# An antibody Fv against a helical Vibrio protein

A lysine stands out at this site, its long, positively charged side chain reaching from a helix toward both antibody chains. It belongs to a crAss001_48 related protein from Vibrio, shown here as a sequence that may be just one domain.

Target: MRNEPDYLIRMEQEQEELQEKIQKLEAFAYHNSKFLTLPLVEQLHLSMQLGHMRAYASVLHARIIDKRIKLGGGCSKFDNDE

Starting Fv: VH: EVQLVESGGGLVQPGGSLRLSCAASGFTFDFDGIHWVRQAPGKGLEWVAVIIVWFDITAYADSVKGRFTISADTSKNTAYLQMNSLRAEDTAVYYCARDDIYDPSTSDYWGQGTLVTVSS VL: DIQMTQSPSSLSASVGDRVTITCRASQDIGILVAWYQQKPGKAPKLLIYSADKLQSGVPSRFSGSGSGTDFTLTISSLQPEDFATYYCQQDYSIRDTFGQGTKVEIK

Here is the predicted structure of the unmutated complex.
């Protein structure tokens, strides 16, 4: 069960949606012949967009991990059964 | 229960305009391609246009480029074909069809078609 | 654009005949071709995708073959419900062009 604050739930939802979009764009750009039939400028822009999406996802993941650590640390002071 | 329903066909004079709608249900088409395919009376299928909404990709057949515009409204789950400067040779039944660019086995969804007649 | 050329444009056949329809692409498209059946007044129906894969619910008398530029649709034993027009379509490009169609008639 998740006992997380609303802001963390929203961050995790954003990460899941972003990962799905990354997977879809990767499949299109790397494995779908239709990508190579686009104008070269569009191929370039989609590839650049993919790179930025991956970087954003990496940072968002790191922030989620940091927020979880701080929530766990705030609880351990008085309770040894969790 | 994927469904596509076209509407907006009718009789129009040469040089006129019409807007066709393709209302989708049973799926969201953020990543799917939505195509328009037309068939003139007694003739074969002609691909007209495609939109892939999430990638902001559109493409058109040369016969309609500059006159037709494909678009979508994801809040209504509906694609549109704006047809301007209509000609007699644009007379056809217009189908919308789903194109799942990731799984071609699911690309068997077509609407019933809507008739566009361009006549003086 | 990739042009898809079907042959023949029409044919006459009897129930039970083996029917073969061919499609040639103007460039190498690998296996990225689909075959559709269309009856008068109806939307097209997908029969074969990826050159040789049978769509769910399509009778096994339909089969597809080919790769590169040359593709074939075969009906091993023609049935009364198979009198229709058949189209190939390339699935290689974003601009999904069709062949001109092959009308299969009874006689």
């Amino acid at each position: 069960m998740r006992n997380e604050p609303d802001y963390l739930i929203r961050m995790e939802q954003e990460q899941e949606e972003l990962q799905e979009k990354i997977q879809k764009l990767e499949a299109f750009a790397y494995h779908n012949s239709k990508f190579l039939t686009l104008p070269l400028v569009e191929q370039l822009h989609l590839s650049m967009q993919l790179g930025h999406m991956r970087a954003y996802a990496s940072v968002l993941h790191a922030r989620i991990i940091d927020k979880r650590i701080k929530l766990g640390g705030g609880c351990s002071k008085f309770d040894n059964d969790e | 229960e994927v469904q596509l329903v076209e509407s907006g066909g009718g009789l129009v004079q040469p040089g006129g305009s019409l807007r066709l709608s393709c209302a989708a249900s049973g799926f969201t088409f953020d990543f799917d391609g939505i195509h328009w395919v037309r068939q003139a009376p007694g003739k074969g299928l002609e691909w007209v246009a495609v939109i892939i909404v999430w990638f902001d990709i559109t493409a058109y057949a040369d016969s309609v480029k500059g006159r037709f515009t494909i678009s979508a409204d994801t809040s209504k789950n509906t694609a549109y074909l704006q047809m301007n400067s209509l000609r007699a040779e644009d007379t056809a039944v217009y189908y919308c069809a789903r194109d799942d660019i990731y799984d071609p086995s699911t690309s068997d969804y077509w609407g019933q078609g809507t008739l566009v007649t361009v006549s003086s | 654009d990739i042009q898809m050329t079907q042959s023949p444009s029409s044919l006459s056949a009897s129930v039970g005949d083996r029917v073969t329809i061919t499609c040639r692409a103007s460039q190498d498209i690998g296996i990225l071709v689909a075959w559709y059946q269309q009856k008068p007044g109806k939307a097209p129906k997908l029969l074969i995708y990826s050159a040789d894969k049978l769509q769910s619910g399509v009778p096994s008398r339909f089969s597809g073959s080919g790769s590169g530029t040359d593709f074939t649709l075969t009906i091993s034993s023609l049935q009364p419900e198979d009198f229709a027009t058949y189209y190939c379509q390339q699935d290689y490009s974003i601009r999904d062009t069709f062949g001109q169609g092959t009308k299969v008639e009874i006689k």

All structures and binding outcomes here are computed, and none is measured. Numbering is sequential along each chain. Antibody residues carry VH or VL, and unlabelled residues are the target's.

The lysine is Lys34, initially met by the third complementarity-determining region (CDR) of each chain. Nearby, Leu25, Phe28 and Leu38 form a hydrophobic patch facing VH. Each mutant is compared with the parent sequence, the best design so far.

## Around Lys34

The first mutant is VH F31L + VL S93L + VL I94L. VH Phe31 packs against Lys21 and Lys24, while the backbones of VL Ser93 and VL Ile94 hydrogen-bond to Lys34 and Thr37, respectively. The mutant is predicted to bind far less strongly than the parent sequence, which stays. No reliable pose emerges, so contacts cannot explain the loss.

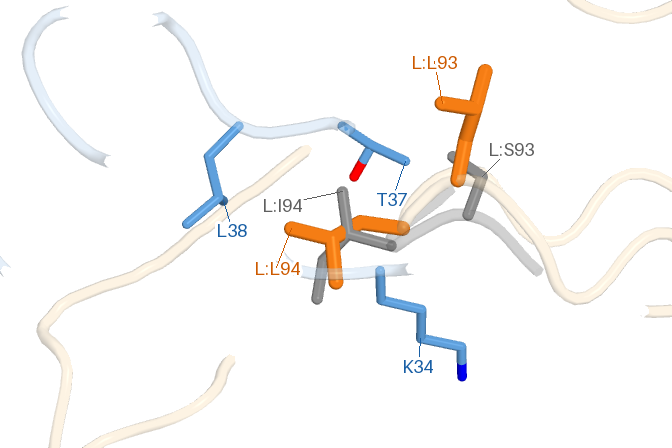
VL I94L and VL S93L beside Lys34, Thr37 and Leu38, with old side chains gray, new ones orange and target residues blue. Here and below, any dashes link polar atoms that lie close in one sampled model; the discussion ignores those that don't recur across predictions.

Next comes VH F31W + VH D99T + VL Y92N + VL D96T. Besides VH Phe31, this replaces VH Asp99, which grazes Lys34, VL Tyr92, which lies against Ser33 and Thr37, and VL Asp96, which forms a salt bridge with Lys34. With these substitutions the modelled hold loosens, and the parent sequence stays. VH Trp31 shifts to Glu20 and Lys24, VL Asn92 keeps only a backbone bond to Ser33, and neither threonine steadily reaches the target. Lost charge pairing and packing may both contribute.

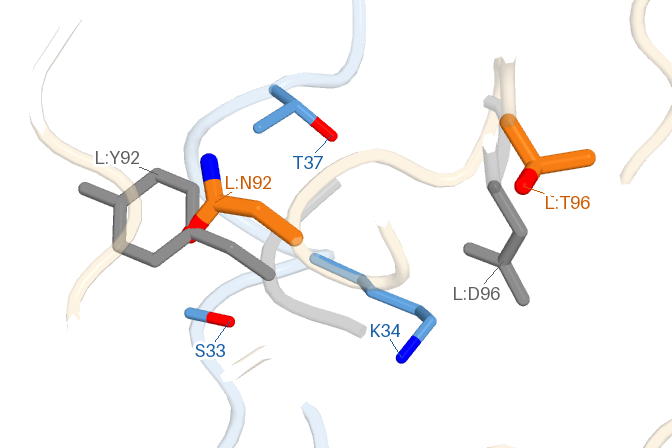
VL Y92N and VL D96T near Ser33, Lys34 and Thr37.

In VH D56G + VL G30S + VL D91T, VH Asp56 skims Glu42, VL Gly30 has no steady contact, and VL Asp91 pairs with Lys34. Predicted affinity is higher, and this becomes the parent sequence. VL Thr91 hydrogen-bonds to Lys34 through its backbone, while the other new residues add no contacts. Perhaps the lysine has enough acidic partners already, or removing an acid near Glu42 eases repulsion.

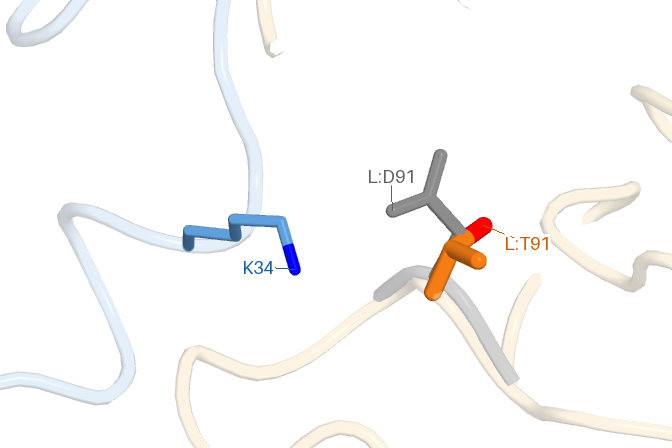
VL D91T beside Lys34.

## The Phe28 patch and its neighbours

Consider VH F55L + VH D99E + VH I101V + VH S107P. VH Phe55 covers Leu25, Phe28 and Leu46, VH Asp99 now forms a salt bridge with Lys34, VH Ile101 touches Phe28 and Lys34, and VH Ser107 has no steady partner. The combination probably improves binding, by prediction, and is carried forward. VH Leu55 keeps Leu25 and Phe28, VH Glu99 keeps the salt bridge, and VH Val101 keeps Phe28 and a backbone bond to Asn32. VH Pro107 remains out of contact. VH Ile52 now reaches Phe28, so smaller neighbours may let the loops settle around that ring, although several hydrogen bonds disappear.

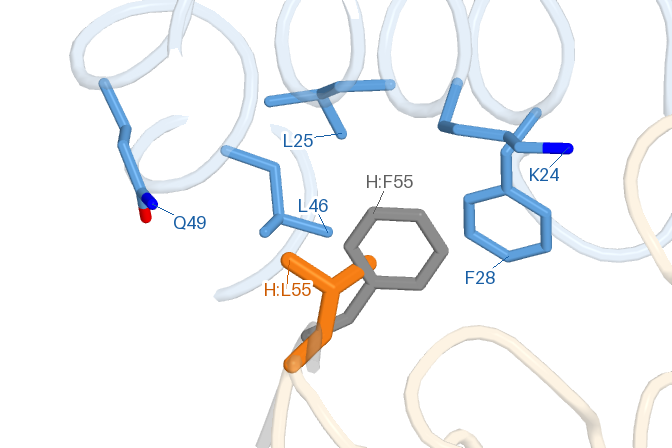
VH F55L among Lys24, Leu25, Phe28 and Leu46.

VH I52D + VH I57K replaces isoleucines that both touch Phe28, with VH Ile57 also touching Leu38. What follows is severe predicted impairment, and the parent sequence is kept. The mutant has no dependable pose. A plausible cause is the cost of stripping water from charges placed against a hydrophobic surface.

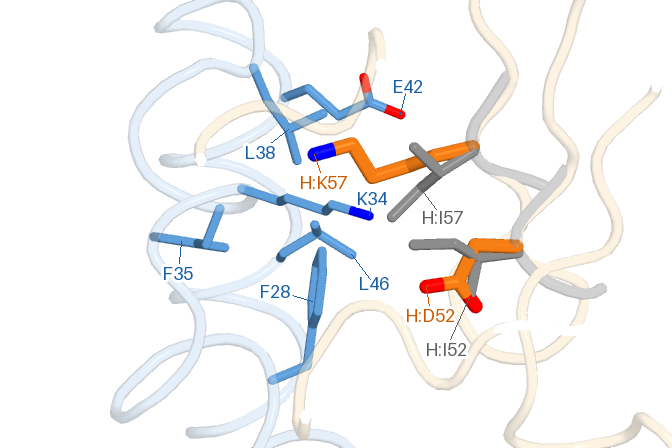
VH I57K and VH I52D laid onto the parent's pose, near Phe28, Leu38 and Glu42.

VH I57L + VH V101I alters residues that both rest on Phe28. The complex is expected to form less readily, so neither substitution is retained. Both new residues keep their predecessors' contacts, and VH Leu57 adds Glu42, but VH Ile52 leaves Phe28 and VL Ile94 leaves Lys34. Side-chain shape seems to matter here as well as hydrophobicity.

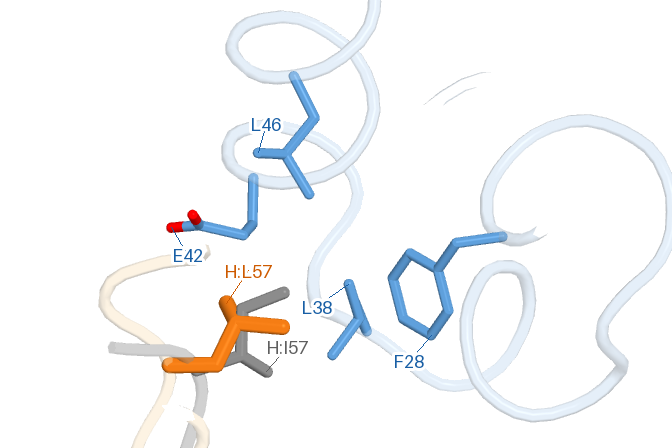
VH I57L near Phe28, Leu38, Glu42 and Leu46.

VH L55N + VH E99T + VL Y92R replaces the leucine on Leu25 and Phe28, the glutamate paired with Lys34, and the tyrosine on Ser33 and Thr37. This mutant is computed to bind much less strongly, leaving the parent sequence in place. No trustworthy pose is found. Lost hydrophobic cover, a missing acid and a new positive charge near Lys34 are all possible causes.

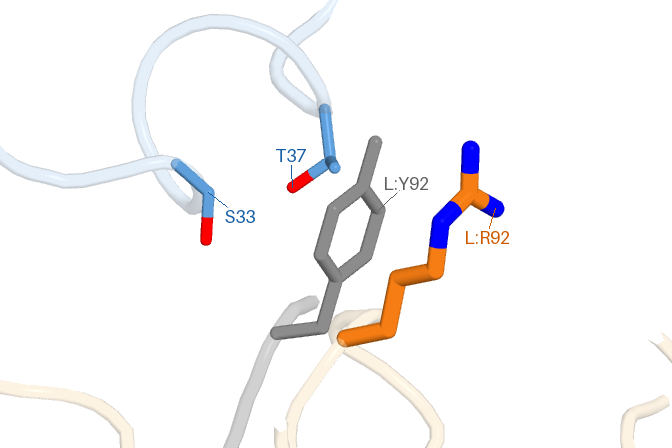
VL Y92R laid onto the parent's pose, beside Ser33 and Thr37.

## Along CDR-H2

VH V53A shortens a side chain with no steady target contact. With alanine present, the predicted hold tightens, and the mutant becomes the parent sequence. VH Ala53 makes no steady contact either, so contacts do not explain the gain. An indirect effect on loop shape is possible.

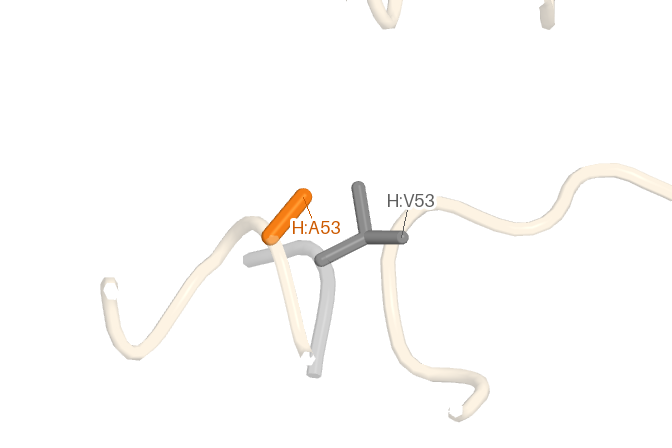
VH V53A, with no target residue close enough to draw.

VH T58I changes another residue without a steady target partner. Predicted affinity is similar, and the threonine stays. The isoleucine also lacks a partner, so its extra hydrophobic surface presumably goes unused.

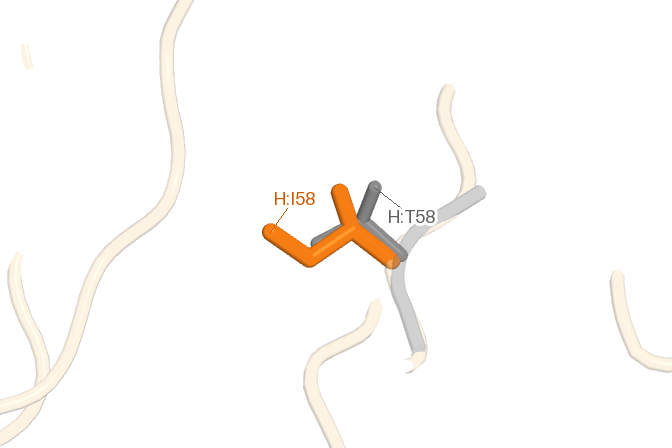
VH T58I, with no target residue in drawing range.

VH I57S takes the isoleucine on Phe28 and Leu38 down to a small polar residue. The model indicates that this greatly impairs binding, and it is dropped. VH Ser57 hydrogen-bonds to Glu42 but leaves the hydrophobic patch, while VH Leu55 loses Leu25 and VL Ile94 loses Leu38. This lone substitution suggests that an added hydrogen bond cannot repay the packing that isoleucine supplies.

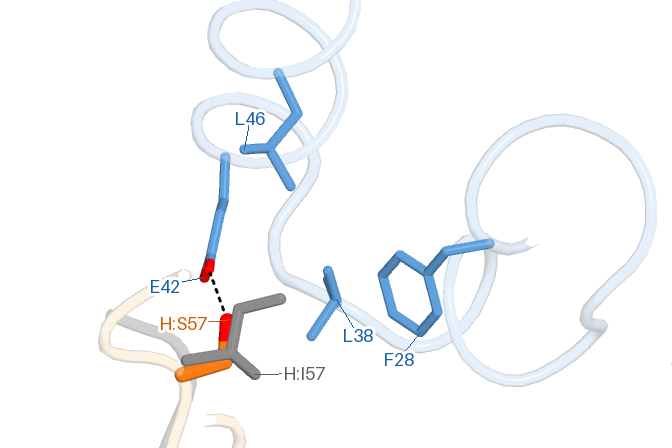
VH I57S among Phe28, Leu38, Glu42 and Leu46.

## CDR-L3 and the adjoining VH loops

In VH F31N + VL Y92W + VL S93Y, VH Phe31 starts on Lys21 and Lys24, VL Tyr92 on Ser33 and Thr37, and VL Ser93 only brushes Lys34 and Thr37. The computed result is a large impairment, so the parent sequence stands. VH Asn31 keeps only Lys24. Both new VL rings pack against Thr37, but VL Tyr92's backbone bond to Lys34 is gone. The added bulk may displace the loop, though the lost VH ring could matter as much.

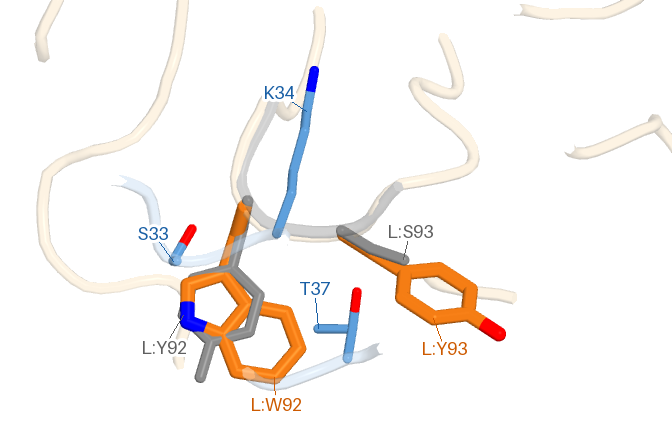
VL Y92W and VL S93Y beside Ser33, Lys34 and Thr37.

VH I52L + VL Y92K + VL S93H + VL D96L alters a Phe28 contact and the CDR-L3 residues along Ser33, Lys34 and Thr37, including the salt-bridging VL Asp96. The complex is predicted to form far less readily, and the mutant is set aside. Its pose is unresolved, but removing an acid and adding a lysine near Lys34 could well be unfavorable.

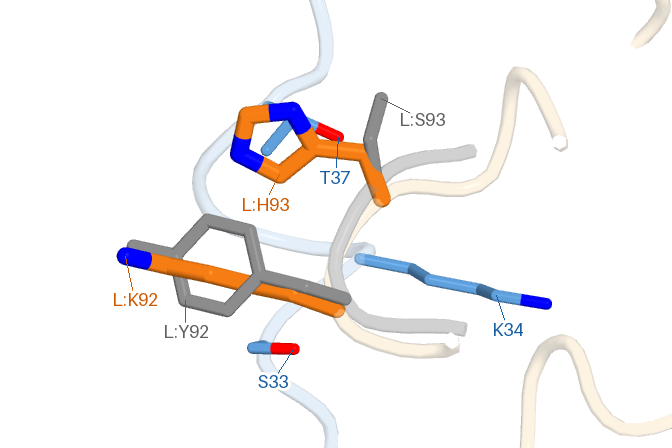
VL Y92K and VL S93H laid onto the parent's pose, near Ser33, Lys34 and Thr37.

Now take VH V101I + VH Y102F + VL T91D. VH Val101 touches Phe28, VH Tyr102 touches Lys24 and Phe28, and VL Thr91 only skims Ser33 and Lys34. Modelled binding is much weaker than for the parent sequence, which remains. VH Ile101 keeps the valine's contacts, VH Phe102 trades Phe28 for Ala27, and VL Asp91 does not recover its salt bridge. VL Ile94 also loses Lys34 and Leu38, suggesting that small changes disturb packing across the site.

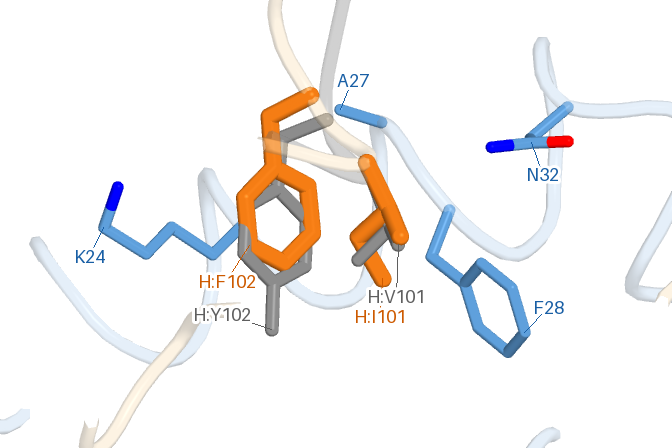
VH Y102F and VH V101I near Lys24, Ala27, Phe28 and Asn32.

## CDR-H1

VH F29L + VH G33A changes residues flanking VH Phe31, neither in steady contact with the target. With both present, the hold is expected to tighten, and they enter the parent sequence. Neither gains a contact, although VL Ser93 regains its backbone bond to Lys34. The benefit may come from loop conformation, which the contacts cannot confirm.

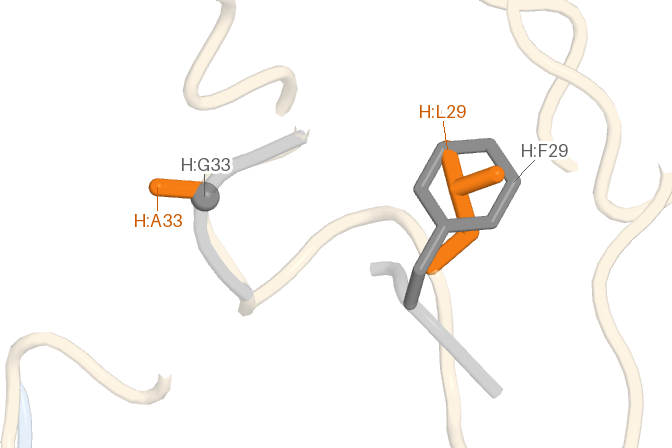
VH F29L and VH G33A, with no target residue near enough to show.

VH D30G + VL I31N likewise replaces residues lacking steady contacts. Computed affinity is about the same, and the parent sequence is retained. Neither replacement engages the target, which may explain the tolerance.

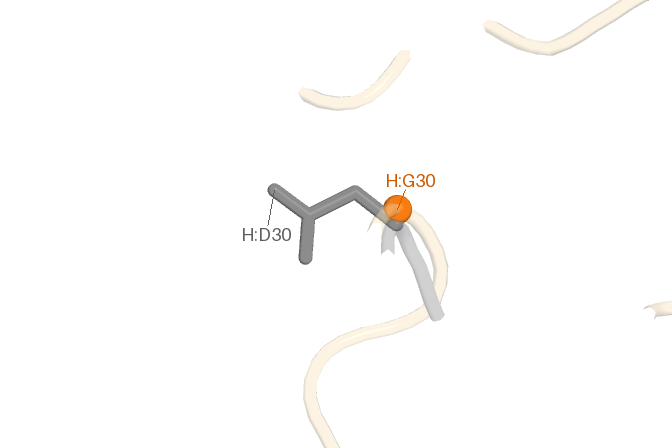
VH D30G, with no target residue within drawing distance.

VH F31P + VH E99L replaces the ring on Lys21 and Lys24 and an acid paired with Lys34. The pair is predicted to impair binding severely and is not kept. VH Pro31 touches Glu20 and Lys24, VH Leu99 loses the salt bridge, and VH Leu55 and VH Val101 leave Phe28. New salt bridges from VH Asp30 to Lys21 and VH Asp32 to Lys24 apparently cannot compensate.

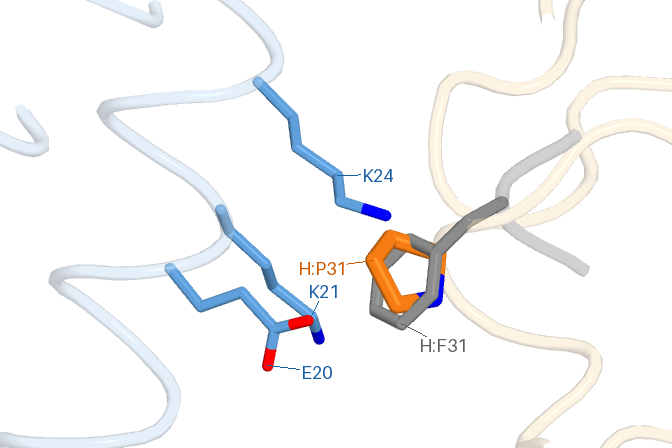
VH F31P beside Glu20, Lys21 and Lys24.

## What the target asks of a binder

The best design carries VH F29L + G33A + V53A + F55L + D56G + D99E + I101V + S107P and VL G30S + D91T. It has a confidently modelled interface and is predicted to bind far better than the starting Fv.

Final Fv: VH: EVQLVESGGGLVQPGGSLRLSCAASGFTLDFDAIHWVRQAPGKGLEWVAVIIAWLGITAYADSVKGRFTISADTSKNTAYLQMNSLRAEDTAVYYCAREDVYDPSTPDYWGQGTLVTVSS VL: DIQMTQSPSSLSASVGDRVTITCRASQDISILVAWYQQKPGKAPKLLIYSADKLQSGVPSRFSGSGSGTDFTLTISSLQPEDFATYYCQQTYSIRDTFGQGTKVEIK

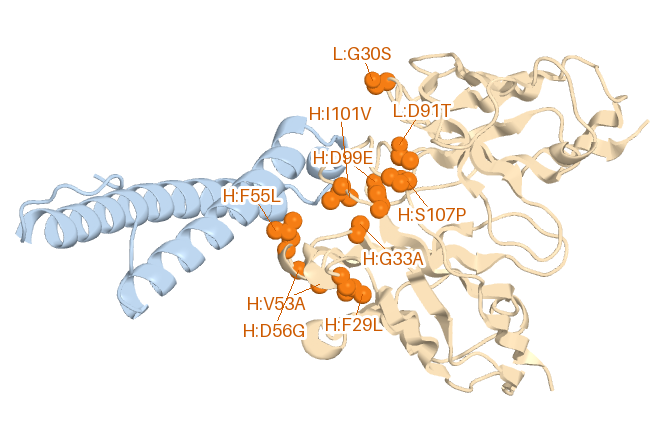
The final complex, with the target pale blue, the binder pale orange and side chains that differ from the start as orange spheres.

The predictions favor close hydrophobic packing around Phe28 from VH Ile52, VH Leu55, VH Ile57, VH Val101 and VH Tyr102, with the clearest evidence for VH Ile57. They also favor aromatic VH Phe31 and VH Trp54 along the helix bearing Lys21, Lys24 and Leu25.

At Lys34, the preferred designs keep acids at VH 99 and VL 96, with neutral threonine at VL 91. VL Tyr92, small VL Ser93 and VL Ile94 present backbone hydrogen bonds to Ser33, Lys34 and Thr37. Smaller VH Ala53 helps in the model without steady contact, as does the pair VH Leu29 and VH Ala33.

The predictions disfavor polar or charged side chains on the hydrophobic patch, loss of the acids at VH 99 and VL 96, and replacement of VH Phe31 or VL Tyr92. Most of these warnings come from combined substitutions, so each position's share remains uncertain.